A tryptophan on one helix of the target, a Knr4/Smi1-like domain-containing protein, offers the largest aromatic side chain of a site that extends across strands and loops. The binder is a 69-residue helical minibinder. All structures here are computational predictions, and each outcome is calculated from the modelled interface rather than measured.

Target sequence: MTERWIKPLRGGWADKTVCDAIEAWEESSGIRLPEDYRAFMTRYNGGRVYPLMFTHTAREPGDAPNPTEHFVDPINDWDRVVTWRAELGDRLPKQCLVIGRDPGLIELILSLRPDDHGHVYSWVHNLGGAWSSSENDYLCRQAPSFRAFIEGLFENEDKDGHDYWDMQPREEEACRLEF

Starting binder, the first working design: MELSDEEIKEIVARIIDKFPAYSEDPDDPAYRKLFFKSLDFPIRLILKRNPGKTREELLELMEEYFDRR

## Candidate 1

With F19Y/Y22Q, predicted binding is stronger, and the candidate becomes the working design. In the binder's loop, Tyr19 keeps phenylalanine's packing on the target's Pro103 and adds Arg101 and Leu105. Gln22 gives up the target's Trp84 and Arg101, only grazing Arg80. The broader packing of Tyr19 may outweigh that loss.

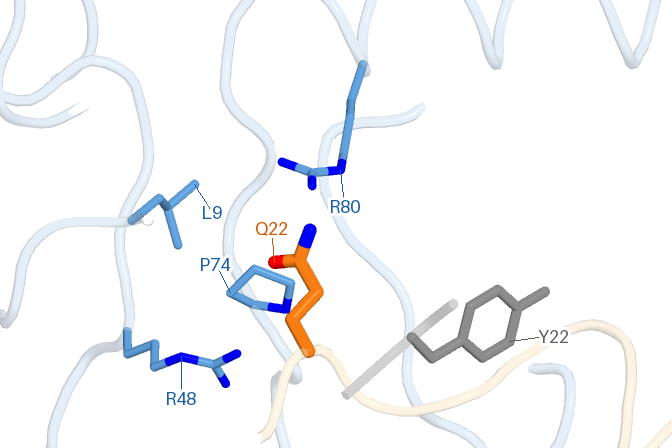
Y22Q near the target's Arg48 and Arg80, with the old binder overlaid on the new pose (old side chain gray, new orange, target residues blue). Only one of the repeated predictions is pictured each time, with dashes for its possible hydrogen bonds; some don't hold up in repeat predictions, and the text doesn't count them.

## Candidate 2

I15A/F35Q gives a far poorer predicted binder, which cannot be placed reliably. The binder's Ile15 (helix 1) and Phe35 (helix 2) previously rest on the target's Leu105 and Pro103. Shrinking one and making the other polar probably leaves this hydrophobic loop poorly covered.

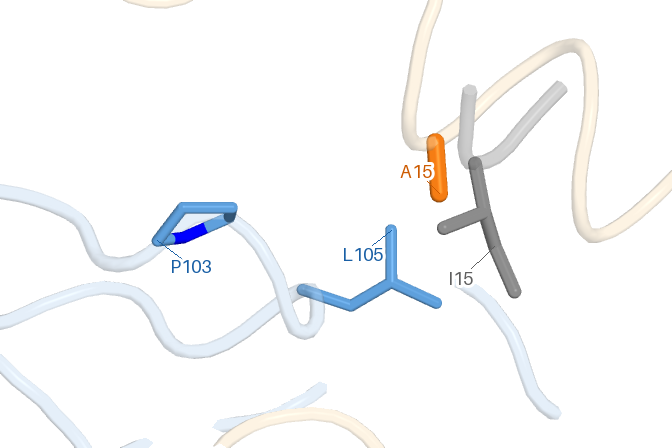
I15A overlaid on the earlier pose, beside the target's Pro103 and Leu105.

## Candidate 3

K37R/S38N, in helix 2, weakens predicted binding. Arg37 preserves the salt bridge to the target's Glu69 and adds a hydrogen bond to Asn156. Asn38 hydrogen-bonds to the target's Asp102 instead of the Gly104 backbone. Binder contacts with the target's His162 and Tyr164 are lost, possibly explaining the decline.

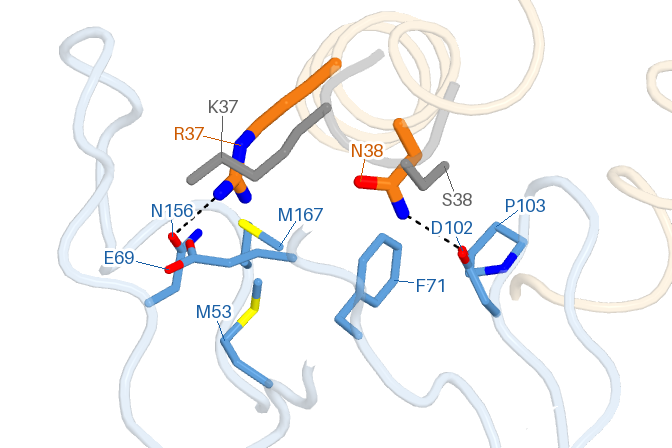
K37R/S38N with the target's Glu69, Asp102 and Asn156.

## Candidate 4

D28S/Y31K is predicted to be helpful and enters the working design. As the binder shifts, its loop residue 28 trades a hydrogen bond to the target's His162 for packing on Met167. On helix 2, Lys31 gives up tyrosine's contact with the target's Phe71, keeps Tyr164 and forms a salt bridge with Asp73. Pairing this acid may contribute to the gain.

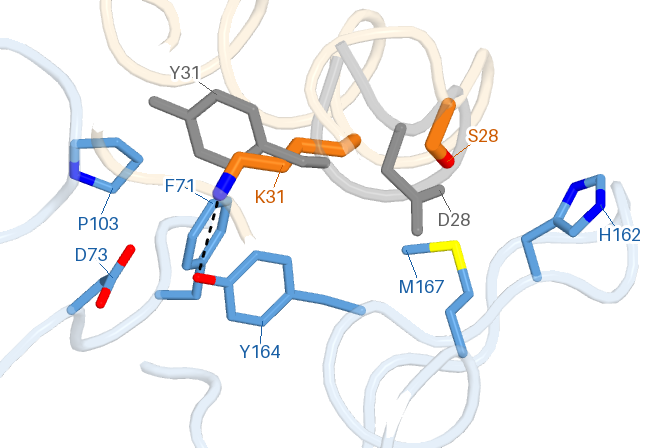
D28S/Y31K with the target's Asp73, His162, Tyr164 and Met167.

## Candidate 5

Predicted binding is much weaker with R14Y/I15V/D27K. On helix 1, Tyr14 and Val15 reach the target's Asn126 and Leu105, where their predecessors hold no lasting contact; loop position 27 stays disengaged. The binder moves, but these added contacts do not explain the decline.

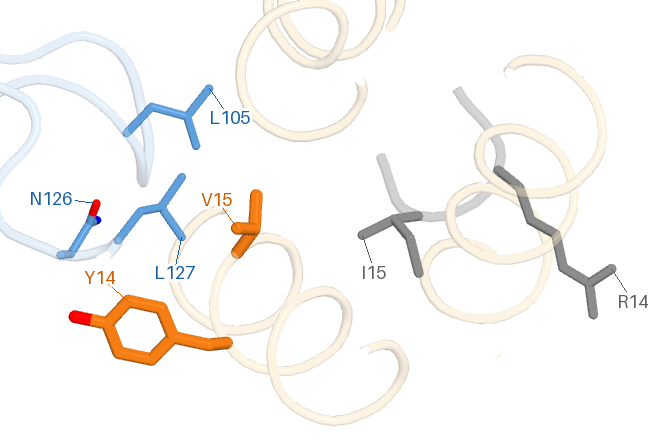
R14Y/I15V near the target's Leu105 and Asn126, with the old binder overlaid on the new pose.

## Candidate 6

K31Y/R49H is predicted to be very harmful. Tyr31 regains the target's Phe71 but surrenders the Asp73 salt bridge. On helix 2, His49 loses arginine's salt bridge to the target's Glu60 and its packing on Tyr138. Histidine is shorter and mostly neutral, so the pair plausibly suffers from leaving two acids without these partners.

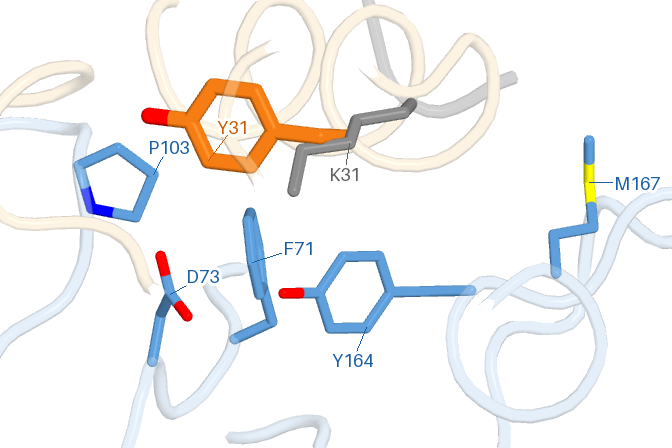
K31Y with the target's Phe71, Asp73 and Tyr164.

## Candidate 7

K31Y/Y65E yields a much poorer predicted binder. Tyr31 again exchanges the target's Asp73 for Phe71. In the working design, Tyr65 of helix 3 lies against the target's Trp84, Leu105, His125 and Leu127 and hydrogen-bonds to Glu107. Glutamate keeps none of this, probably because it lacks the ring and brings negative charge toward an acid.

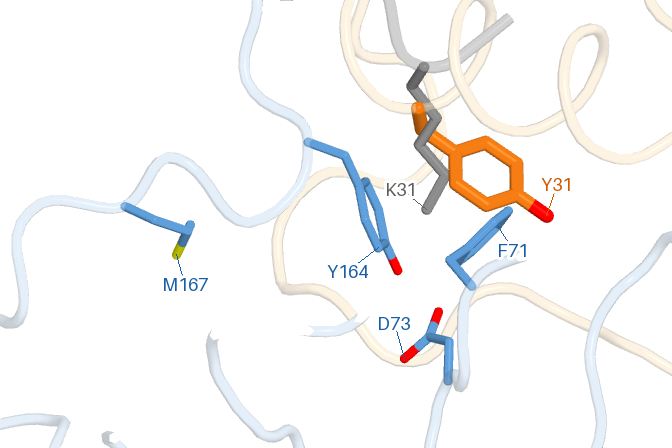
K31Y beside the target's Phe71, Asp73, Tyr164 and Met167.

## Candidate 8

Under F35V/L45M, predicted binding is far weaker. Val35 keeps the target's Pro103 and adds Phe71. Further along helix 2, Met45 retains only Tyr138 of leucine's target partners, losing Val124 and Asp137. Branched leucine may fit this patch better, though the binder also moves and its Lys31 salt bridge breaks.

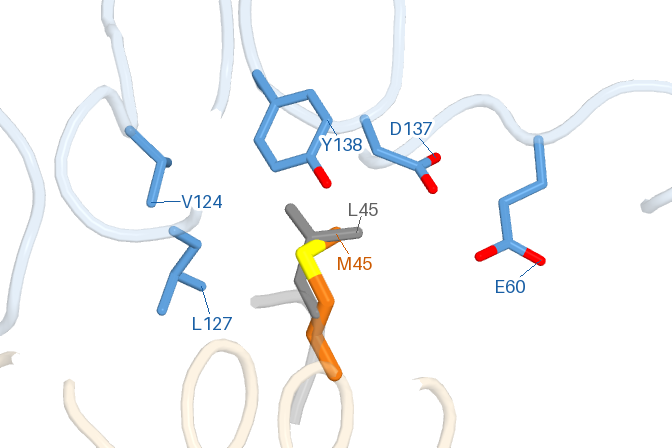
L45M with the target's Val124, Asp137 and Tyr138.

## Candidate 9

K48R/R69A is a poorer predicted binder than the working design. On helix 2, arginine preserves lysine's salt bridges to the target's Glu60 and Asp63. At the binder's C terminus, alanine removes a like charge near the target's Arg101, but also hydrogen bonds to the Asp102 and Gly104 backbone. Losing these and the Lys31 salt bridge may outweigh any relief from repulsion.

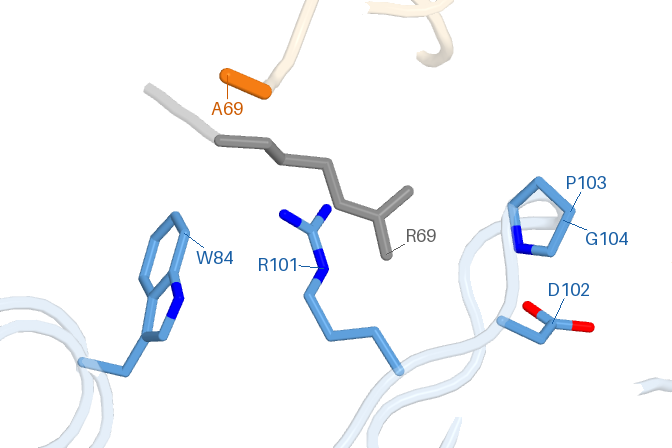
R69A with the target's Arg101, Asp102 and Gly104.

## Candidate 10

A30G/Y65E sharply weakens predicted binding, leaving the binder's position uncertain. Ala30 has no persistent target contact, though glycine could loosen helix 2. Glu65 again removes the ring that lies against the target's Trp84 and Leu105. Two large declines now involve this substitution, although neither isolates it.

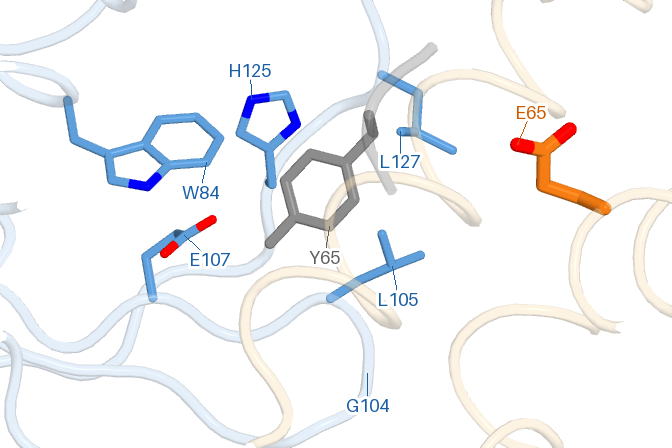
Y65E overlaid on the earlier pose, near the target's Trp84, Leu105 and Glu107.

## Candidate 11

L34M/L45Q/R69W is predicted to do considerable harm. On helix 2, Met34 keeps leucine's contacts with the target's Met53, Phe71 and Tyr164, whereas polar Gln45 leaves Val124 and merely brushes Asp137 and Tyr138. Trp69 packs along the target's loop from Arg101 to Leu105 without arginine's hydrogen bonds. Its bulk seems not to offset these losses and a broken Lys31 salt bridge.

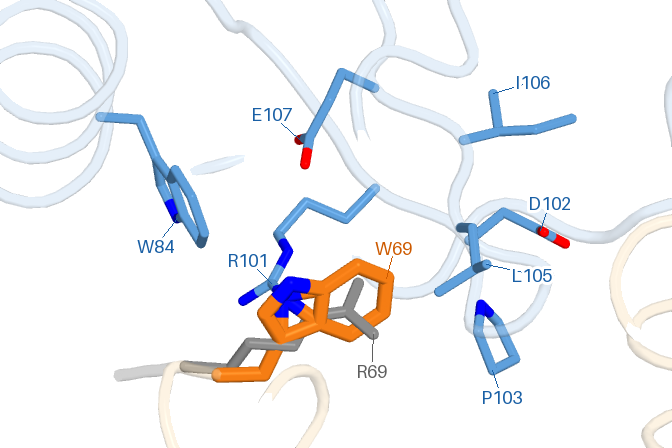
R69W with the target's Arg101, Asp102, Pro103 and Leu105.

## Candidate 12

With L45E/F66Y, predicted binding is weaker. Glu45 hydrogen-bonds to the target's Tyr138 and touches Leu127, but loses Val124 and sits near Asp137, which probably repels it. On helix 3, Tyr66 loses phenylalanine's packing on the target's Gly104. The Lys31 salt bridge is again absent.

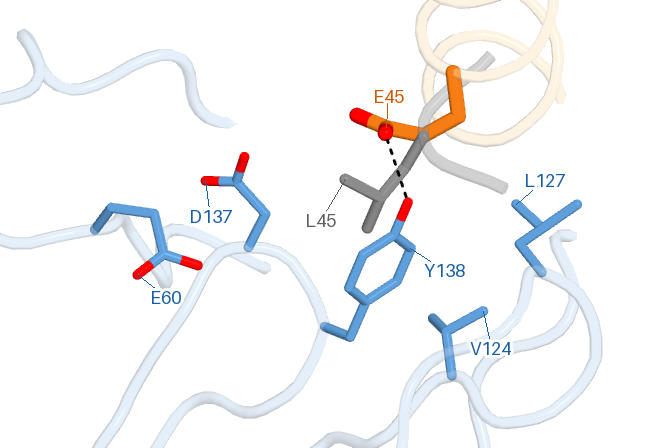
L45E with the target's Val124, Leu127, Asp137 and Tyr138.

## Candidate 13

K48F/Y65F makes a far poorer predicted binder. Uncharged Phe48 forfeits the salt bridges to the target's Glu60 and Asp63. Phe65 stays on the target's Leu105 and Leu127 and reaches Asn126, but leaves Trp84 and His125 and cannot hydrogen-bond to Glu107. Either loss could matter, as could the broken Lys31 salt bridge.

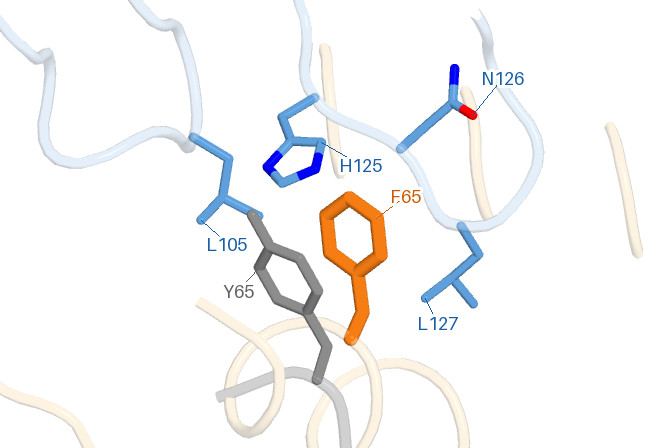
Y65F near the target's Leu105, His125 and Asn126, with the old binder overlaid on the new pose.

## Candidate 14

Predicted binding is much weaker for E24S/S38N/L61A, and no dependable placement emerges. In the working design, the binder's loop residue Glu24 pairs with the target's Arg48, Ser38 hydrogen-bonds to the target's Gly104 backbone, and Leu61 of helix 3 rests on the target's Leu127. Disturbing three anchors together may be too much.

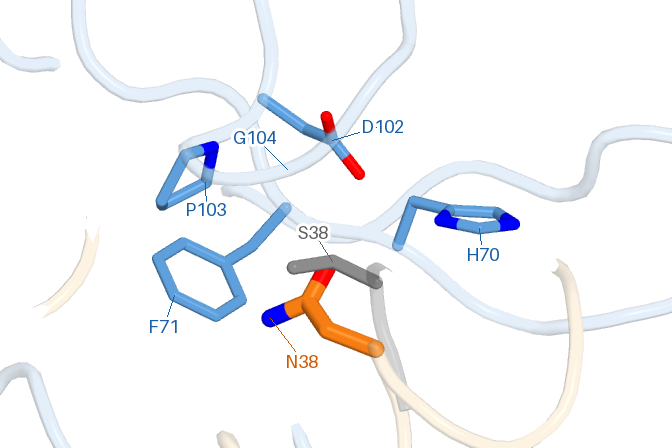
S38N with the target's Phe71, Asp102 and Gly104.

## Candidate 15

K31L/L39V/I46F, all in helix 2, gives a better predicted binder and becomes the working design. Leu31 exchanges the target's Asp73 and Tyr164 for Phe71 and Asp166, so the salt bridge is dispensable here. Val39 loosens contact with the target's Gly104 and Leu105, while Phe46 keeps Leu127 but not Asn126. The binder resettles, gaining contacts with the target's Pro103, Trp165 and Glu69, and this overall fit may explain the improvement.

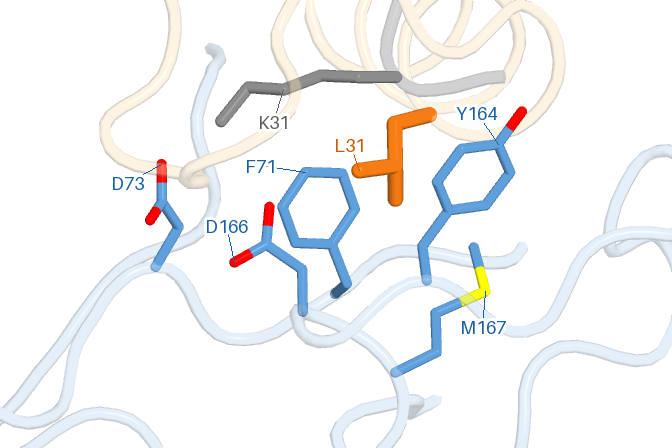
K31L with the target's Phe71, Asp73, Tyr164 and Asp166.

## Candidate 16

R14Y/L31K is predicted to be strongly harmful. Neither residue at position 14 engages the target consistently. Lys31 moves from the target's Phe71 and Asp166 to Tyr164 without recovering the Asp73 salt bridge, and the binder's Gln22 loses backbone hydrogen bonds to the target's Arg48 and Asp73. Lysine's value thus appears to depend on its surroundings.

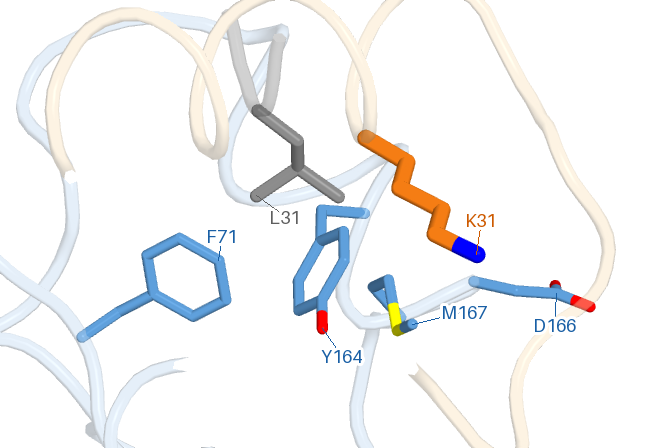
L31K with the target's Phe71, Tyr164 and Asp166.

## Candidate 17

Y65F/R68V leaves predicted binding far weaker. Phe65 again loses the target's Trp84 and the hydrogen bond to Glu107. Nearby on helix 3, Val68 still touches Trp84 but lacks arginine's salt bridge to the target's Glu87 and the backbone hydrogen bond to Arg80. Nonpolar contact alone seems insufficient here.

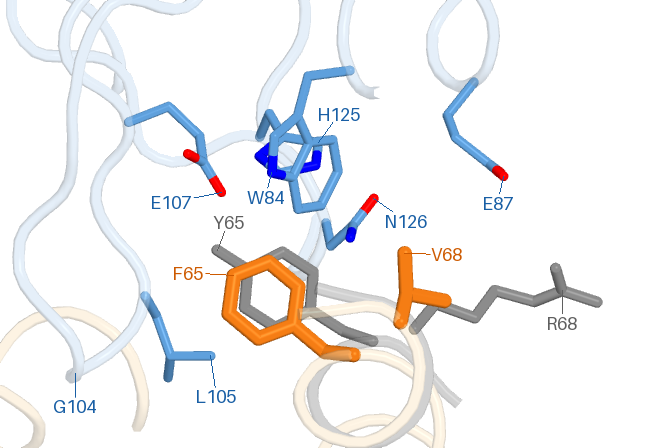
Y65F/R68V with the target's Trp84, Glu87 and Glu107.

## The design and its target

Candidate 15 is best overall. It carries F19Y/Y22Q/D28S/Y31L/L39V/I46F relative to the start and is a far better predicted binder, with a confidently modelled interface.

Final sequence: MELSDEEIKEIVARIIDKYPAQSEDPDSPALRKLFFKSVDFPIRLFLKRNPGKTREELLELMEEYFDRR

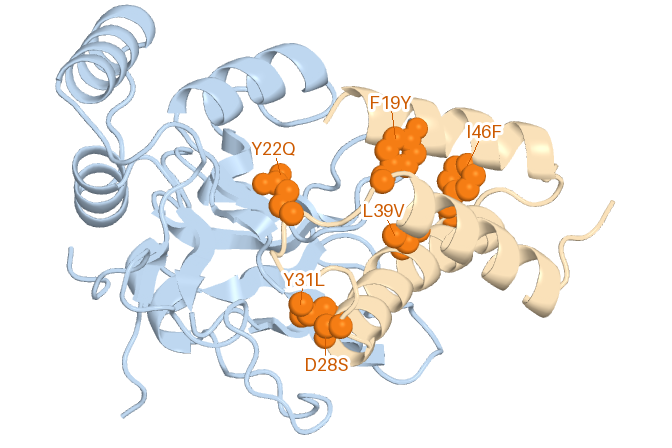
The final complex, with the target pale blue, the binder pale orange and the side chains that differ from the start as orange spheres.

Because substitutions always come in groups, preferences at single positions remain inferences. The predictions favor a hydrophobic face on binder helix 2: Leu31 and Leu34 on the target's Phe71, Phe35 on its Pro103, Phe41 and Leu45 around its Val124, and Phe46 on its Leu127. On helix 3 they favor Tyr65, whose ring meets the target's Trp84 and Leu105 while its hydroxyl can bond to Glu107.

Around this core, the favored binder pairs Glu24 with the target's Arg48, Arg49 with its Glu60 and Asp137, and Arg68 with its Glu87, and keeps Lys48 positive. Small Ser38 and long Arg69 both hydrogen-bond to the target's backbone around Gly104. The predictions argue against replacing Tyr65, enlarging Ser38, swapping Leu45 for methionine or a polar residue, and removing the positive charges at binder positions 48, 49, 68 and 69.